The target is a bacterial DUF3850 domain-containing protein, and the sequence used here may be one domain of it. The binder is a nanobody, whose site on the target spans a helical segment, the loop that follows it and several strands.

Target sequence: MVHELKIWPEYFDAVEAGLKTFEIRQDDRGYKSGDVLTLREYDPTEQAYTGRALCRRVTYTSTFAQRAGYVVMALGNIDRSRVNVRTEQTIP

Starting nanobody: QVQLQESGGGLVQAGGSLKLSCTASGLTGEILAMGWFRQIARKKREFVASIATILGLTNYLDSVKGRFIISRDDAKNTLYLQMNSLKPEDTAVYYCAALIEYIEGGRPRESTYWGQGTQVTVSS

A model of the two together, with the target as the first chain:
């Protein structure tokens, strides 16, 4: 399954840099190992997607020591040829 | 106020070792991840290693794998980087970073904090 998620710029930067190797989300979608996350950078101040995106594979999930209804997902790299990351944003 | 203090930098000969430390204080919430970055003059800050405390995952820059070991002492909120088999190209200012959770309006939020850096110089 592929999940498209908004991610704020500072979190996007942390994932891209390698500091943030996980995602914590309310489990409203039934996230599972093997799923793909398309993390689309969304600027809440501009209320717009920036045009940057990252794809990561969910390698592990856990609810241990998490708030009720939340899941932590370990993120691994994926082959970009297997994921469509195109956005509909107009590029100036 | 969250503060990160690096120590352990210095001058060392190629092939030598150093152990960097970073102590976090003034925490507003849980530390979710900590990491080391480095900056060579006039270049972008480069990722070196990270540890995700929530899952126990480590991640390394390919060129330091097998030479550097990241670890953490949870009781002291202290991050370590054991740097072995140092090369002149490892010369840089090393920065500690921490990703810290806090609660805002009942929702979990995250902020990244940075130390001021410690110089590591590896001579031939």
């Amino acid at each position: 399954m592929v999940h498209e998620l908004k991610i704020w710029p500072e979190y996007f930067d942390a994932v891209e840099a390698g500091l943030k190797t996980f995602e914590i989300r309310q489990d409203d979608r039934g996230y599972k190992s093997g799923d793909v996350l398309t993390l689309r950078e969304y600027d809440p101040t501009e209320q717009a997607y920036t045009g940057r995106a990252l794809c990561r594979r969910v390698t592990y999930t856990s609810t241990f020591a998490q708030r009720a209804g939340y899941v932590v997902m370990a993120l691994g790299n994926i082959d970009r040829s297997r994921v469509n990351v195109r956005t509909e944003q107009t590029i100036p | 106020q969250v503060q990160l203090q690096e120590s352990g930098g210095g001058l060392v000969q190629a092939g030598g070792s150093l152990k960097l430390s970073c102590t976090a204080s003034g925490l507003t919430g849980e530390i979710l991840a900590m990491g080391w970055f480095r900056q060579i003059a006039r270049k972008k800050r480069e990722f070196v290693a990270s540890i995700a405390t929530i899952l126990g995952l480590t991640n390394y820059l390919d060129s330091v794998k097998g030479r550097f070991i990241i670890s953490r002492d949870d009781a002291k909120n202290t991050l370590y980087l054991q740097m072995n088999s140092l090369k002149p190209e490892d010369t840089a200012v090393y920065y500690c970073a921490a990703l810290i959770e806090y609660i805002e309006g009942g929702r979990p939020r995250e902020s990244t904090y940075w130390g001021q850096g410690t110089q590591v110089t590896v001579s031939s």

Residues are numbered sequentially along each chain, not by an antibody scheme. All structures and binding effects described here are computed estimates, and only experiments could confirm them.

In the starting model, the nanobody's framework residues Phe37 and Phe47 cover the target's Ala17 to Leu19, and Ser50 in CDR2 hydrogen bonds to the target's Gly18 backbone. Leu32 in CDR1 and a hydrophobic stretch of CDR2 lie against the strands, around the target's Phe22, Val72 and Ala74. CDR3 places Leu99 on the target's Leu19, Lys20 and Phe22, and reaches toward Trp8 and Tyr11. Each candidate is compared with the parent sequence, meaning the best design up to that point.

The first candidate carries Ile54Pro in CDR2, and its predicted affinity is much higher. The isoleucine rests on the target's Phe22, Ile24 and Val72, whereas proline keeps only Phe22. Nearby, the nanobody's Leu57 gains contact with the target's Thr21. Since the edited residue touches less of the target, the benefit may come from proline's ring, which restricts the backbone and could hold CDR2 in a shape that fits the strands. This candidate becomes the parent sequence.

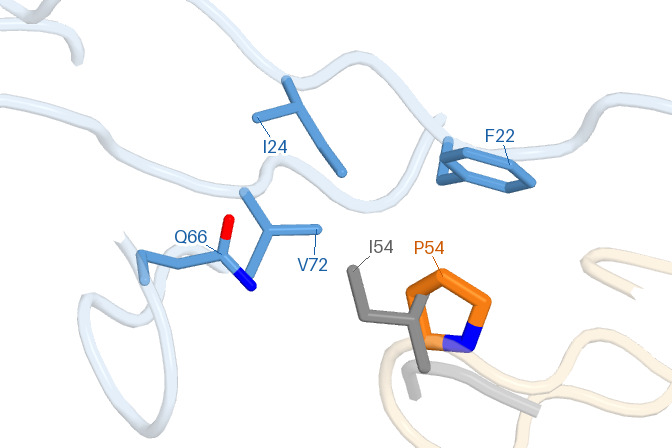
Ile54Pro beside the target's Phe22, Ile24, Gln66 and Val72, with the old side chain in gray, the new one in orange and target residues in blue. Dashes in these pictures mark polar contacts in a single prediction; the text counts only contacts that most of the models share.

Ala97Thr, at the base of CDR3, gives lower predicted affinity. Alanine only grazes the target's Leu19, while threonine sits against it. The nanobody's Ser50 also gains contact with Leu19, and its Asn59 forms a hydrogen bond to the target's Gly18 backbone. These added contacts do not explain the decline, though a branched, polar side chain may be awkward in this spot. Ala97 stays.

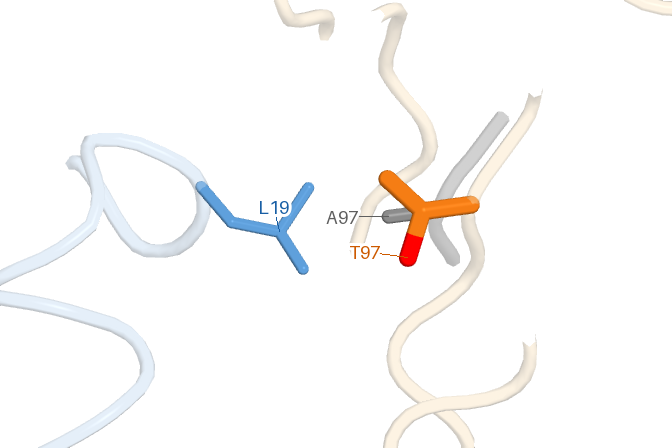
Ala97Thr next to the target's Leu19.

With Met34Tyr/Ser50Gln/Ala97Tyr, one edit in each CDR, predicted affinity is far lower. In the parent sequence, Met34 and Ala97 sit at the fringe of the target's Leu19, and Ser50 bonds to the Gly18 backbone. The candidate has no reliably modelled binding position, so its new contacts are unknown. Bulkier side chains could crowd this target loop, but no single edit can be blamed, and none is kept.

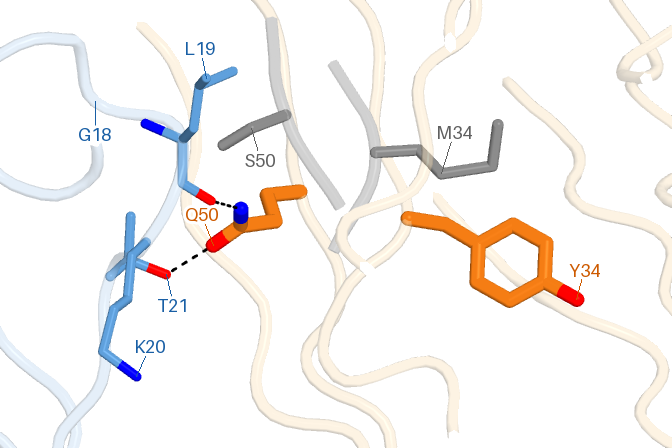
Ser50Gln and Met34Tyr near the target's Gly18, Leu19, Lys20 and Thr21.

The next candidate combines Leu55Pro/Asn59Ser in CDR2 with Leu99Gln in CDR3, and predicted affinity falls sharply. Before the edits, Leu55 covers the target's Tyr60, Val72 and Ala74, Leu99 lies across Leu19, Lys20 and Phe22, and Asn59 just brushes Thr21. Afterward, the nanobody cannot be placed on the target with confidence. Giving up both well-seated leucines, one for a compact ring and one for a polar amide, is a plausible cause, although the edits are not tested separately. The parent sequence is unchanged.

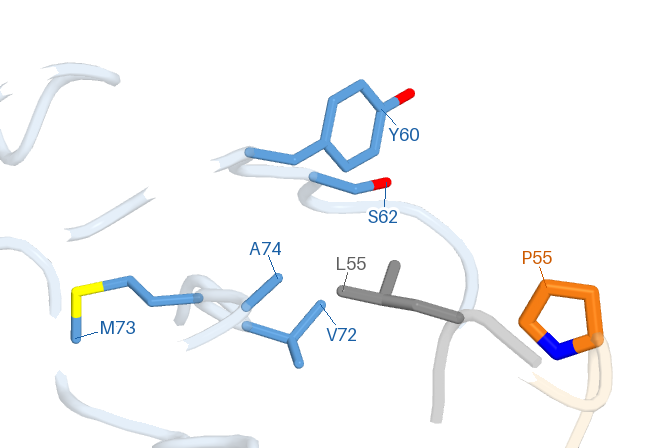
Leu55Pro, with the variant laid onto the parent's pose, near the target's Tyr60, Ser62, Val72, Met73 and Ala74.

Predicted affinity is also much lower for Asn59Ser/Ala98Leu/Leu99Thr. The nanobody's Ala98, which only skims the target's Leu19, grows larger, while Leu99 becomes shorter and more polar, and the lightly engaged Asn59 is again shortened. No dependable complex emerges. Losing leucine's hydrophobic cover at position 99 would account for both this result and the previous one, but both candidates also carry Asn59Ser and a further edit, so the cause remains open. These edits are dropped.

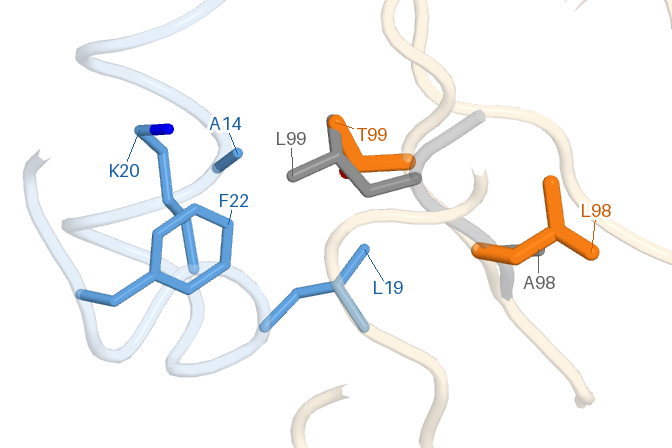
Leu99Thr and Ala98Leu, with the variant laid onto the parent's pose, near the target's Ala14, Leu19, Lys20 and Phe22.

Pro54Ala returns to CDR2, and predicted affinity drops steeply. Alanine loses proline's contact with the target's Phe22 and makes only a glancing approach to Val72. Contacts gained elsewhere, from the nanobody's Phe47 to Ala17, Ser50 to Leu19 and Asn59 to Thr21, do not compensate. Smaller size alone therefore seems not to be proline's advantage over isoleucine. Its ring probably supplies both a surface against Phe22 and a constrained backbone, and Pro54 is retained.

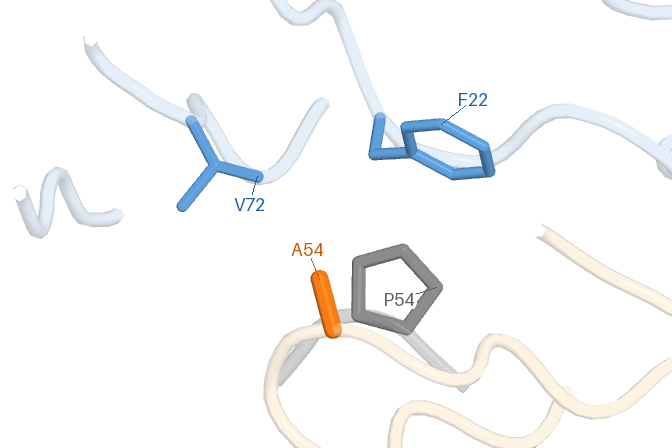
Pro54Ala with the target's Phe22 and Val72.

The single CDR2 edit Ser50Asp leads to far lower predicted affinity. Serine hydrogen bonds to the backbone of the target's Gly18, while the aspartate candidate has no trustworthy binding arrangement. A small hydroxyl can either donate or accept a hydrogen bond. Aspartate normally only accepts, and its charge would be costly to bury beside the target's Leu19. A need for something small and neutral here would also fit the earlier candidate containing Ser50Gln. Serine stays.

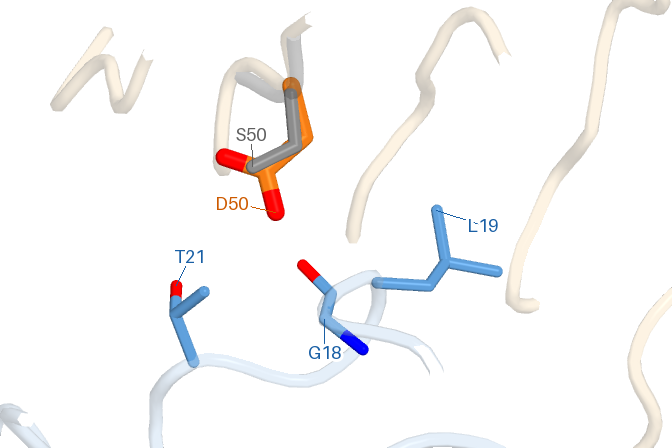
Ser50Asp, with the variant laid onto the parent's pose, near the target's Gly18, Leu19 and Thr21.

For Leu57Phe, also in CDR2, predicted affinity is much lower. Leucine lies against the target's Thr21 and Ala74. Phenylalanine keeps Ala74 but trades Thr21 for Tyr60. Both side chains are hydrophobic, so the difference is probably one of shape, with the broad, flat ring fitting this surface less well than the branched leucine. The edit is not carried forward.

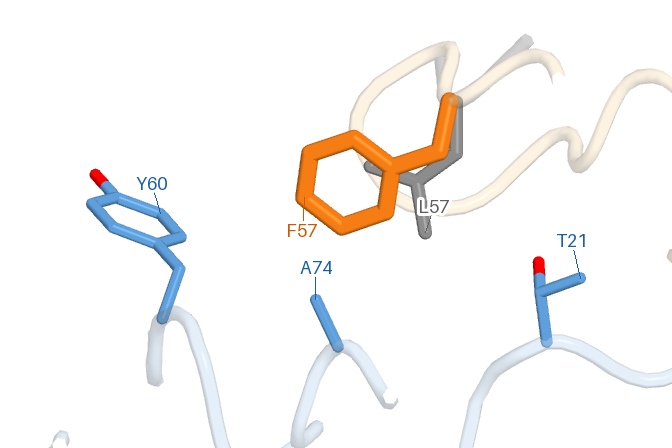
Leu57Phe among the target's Thr21, Tyr60 and Ala74.

Ser111His, in CDR3, yields higher predicted affinity. The serine has no lasting contact with the target, whereas histidine hydrogen bonds to Glu10 on the target's helix. The longer side chain appears to bridge a gap that serine cannot, and its ring offers a hydrogen bond donor suited to an acidic partner. His111 joins Pro54 in the parent sequence.

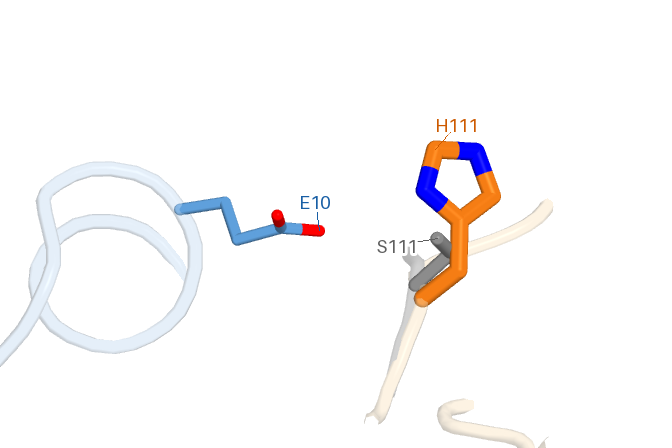
Ser111His and the target's Glu10.

When the edit is Pro54Trp, predicted affinity is far lower. Despite its size, tryptophan finds no consistent partner on the target, and the contact with Phe22 disappears. The nanobody's Ala33 also leaves the target's Leu19, and Leu55 leaves Val72. In exchange, Phe47 meets Ala17, Asn59 bonds to the Gly18 backbone and Pro108 meets Arg67. This reshuffling suggests that the nanobody sits differently without proline. Isoleucine, alanine and tryptophan differ widely in size, yet all lack its backbone restraint and all fare much worse. Pro54 remains.

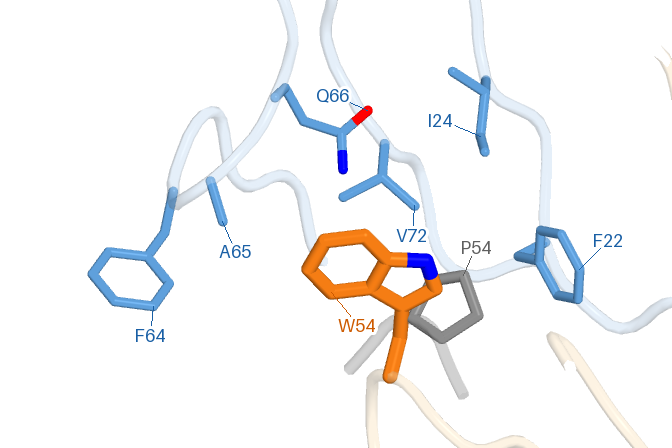
Pro54Trp near the target's Phe22, Ile24, Phe64, Ala65, Gln66 and Val72.

Glu30Ser/Thr58Ile/Pro108Tyr alters CDR1, CDR2 and CDR3 together, and predicted affinity is higher. Positions 30 and 58 have no persistent target contact before or after. Pro108 has none in the parent sequence either, but tyrosine there lies against the target's Arg67. Aromatic rings often pair well with arginine's flat, positively charged end, which makes this the most visible explanation. The other edits could still act through charge or loop shape, so the credit cannot be assigned to one. All three enter the parent sequence.

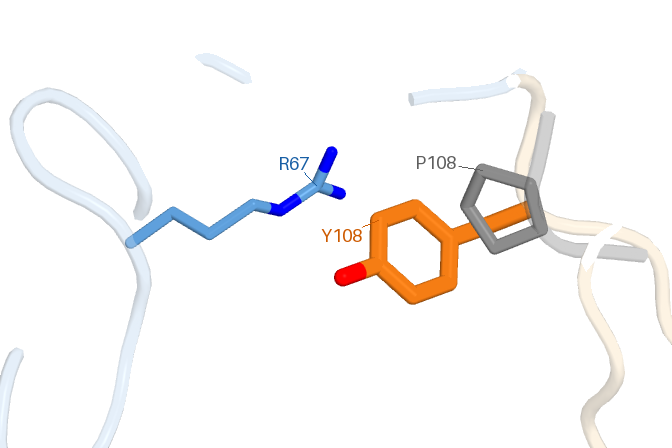
Pro108Tyr beside the target's Arg67.

His111Asn, in CDR3, results in lower predicted affinity. In the parent sequence, histidine both hydrogen bonds to the target's Glu10 and rests against it, and asparagine maintains neither interaction. The neighboring nanobody residue, Thr112, also loses its backbone hydrogen bond to Glu10. Asparagine can donate hydrogen bonds, but like serine it may be too short to engage from here. Histidine is kept.

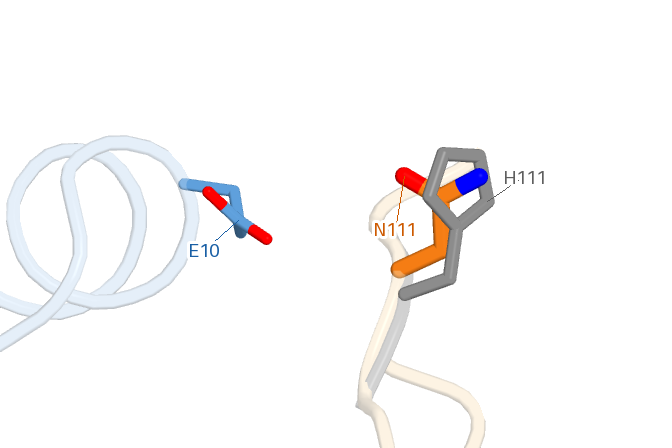
His111Asn and the target's Glu10.

With His111Lys, predicted affinity is about the same. Lysine stays against the target's Glu10, though without histidine's hydrogen bond, and the nanobody's Ala97 gains contact with the target's Leu19. No salt bridge is seen, although a positive charge should be at ease near glutamate. Taken together, the variants at position 111 suggest that reaching Glu10 matters more than one particular bond. With no clear gain, the parent sequence keeps His111.

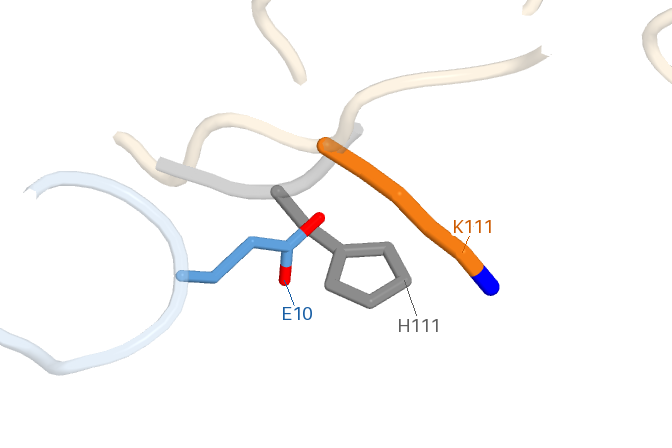
His111Lys next to the target's Glu10.

Gly56Asp, in CDR2, leaves predicted affinity essentially unchanged. Neither glycine nor aspartate holds a contact with the target, even though the flanking Leu55 and Leu57 both do. The new carboxylate presumably faces solvent, where a charge costs little, in contrast to the same residue at position 50. The edit is tolerated but not adopted.

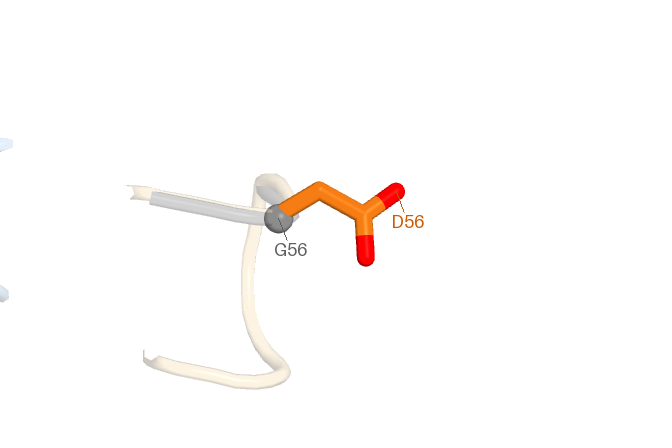
Gly56Asp, with no target residue close enough to be drawn.

Predicted affinity is much lower after Glu110Phe in CDR3. The glutamate lies against the target's Tyr11, hydrogen bonds to it through the backbone and forms a salt bridge with the target's Lys20. Phenylalanine preserves the interactions with Tyr11 but has no charge to offer Lys20. The lost salt bridge is the likely cause, and Glu110 stays.

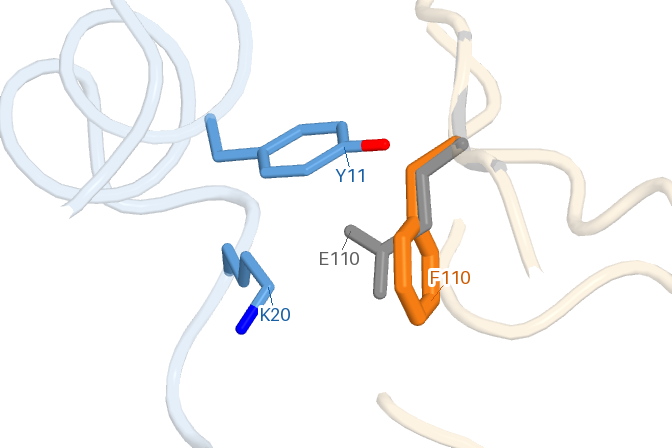
Glu110Phe with the target's Tyr11 and Lys20.

Glu110Tyr also gives lower predicted affinity, though the decline is less severe. Tyrosine keeps the backbone hydrogen bond and the contact with the target's Tyr11, and unlike phenylalanine it also lies against Lys20. That contact, perhaps helped by the polar hydroxyl, may recover part of the loss, but it does not appear to replace a pair of opposite charges. The parent sequence retains glutamate.

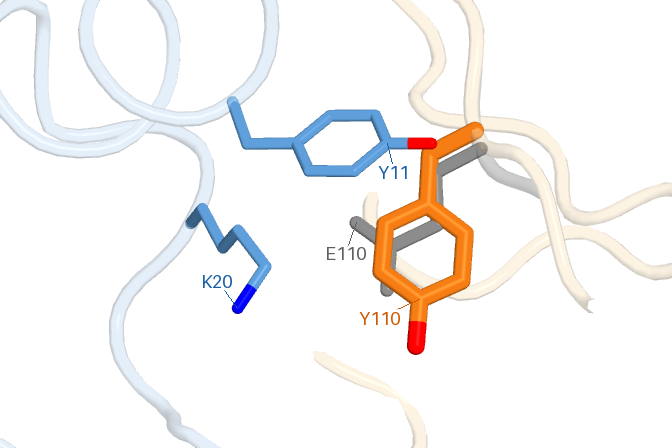
Glu110Tyr with the target's Tyr11 and Lys20.

The best design overall is Glu30Ser/Ile54Pro/Thr58Ile/Pro108Tyr/Ser111His. Its interface is modelled with confidence, and its predicted affinity is much higher than that of the starting nanobody.

Final nanobody: QVQLQESGGGLVQAGGSLKLSCTASGLTGSILAMGWFRQIARKKREFVASIATPLGLINYLDSVKGRFIISRDDAKNTLYLQMNSLKPEDTAVYYCAALIEYIEGGRYREHTYWGQGTQVTVSS

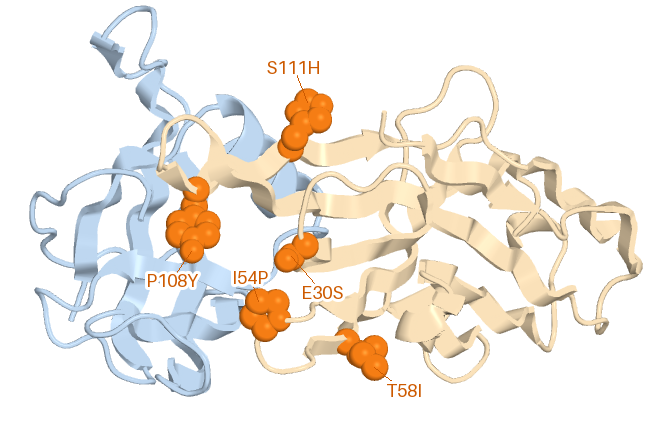
The whole final complex, with the target in pale blue, the nanobody in pale orange and the side chains that differ from the start as orange spheres.

Against the target's strands, the predictions favor a closely fitted hydrophobic CDR2. Proline is preferred at position 54, joining the nanobody's Leu32 and Ala52 on the target's Phe22, and leucine does better than phenylalanine at position 57. Leu55 and Leu99 look worth preserving, although they were only changed alongside other residues. Around the target's Gly18 and Leu19, which the nanobody's Phe37 and Phe47 help cover, the models favor a small, neutral hydrogen bonding residue at position 50 and alanine over threonine at 97.

From CDR3, the predictions favor glutamate at 110 for the target's Lys20, and histidine or lysine at 111 to reach Glu10. Tyrosine at 108 against the target's Arg67 may help, though it arrived together with Ser30 and Ile58. The changes they argue against are replacing Pro54, putting a negative charge at 50, adding bulk around the target's Leu19, shortening the side chain at 111 and trading the salt bridge at 110 for an aromatic ring.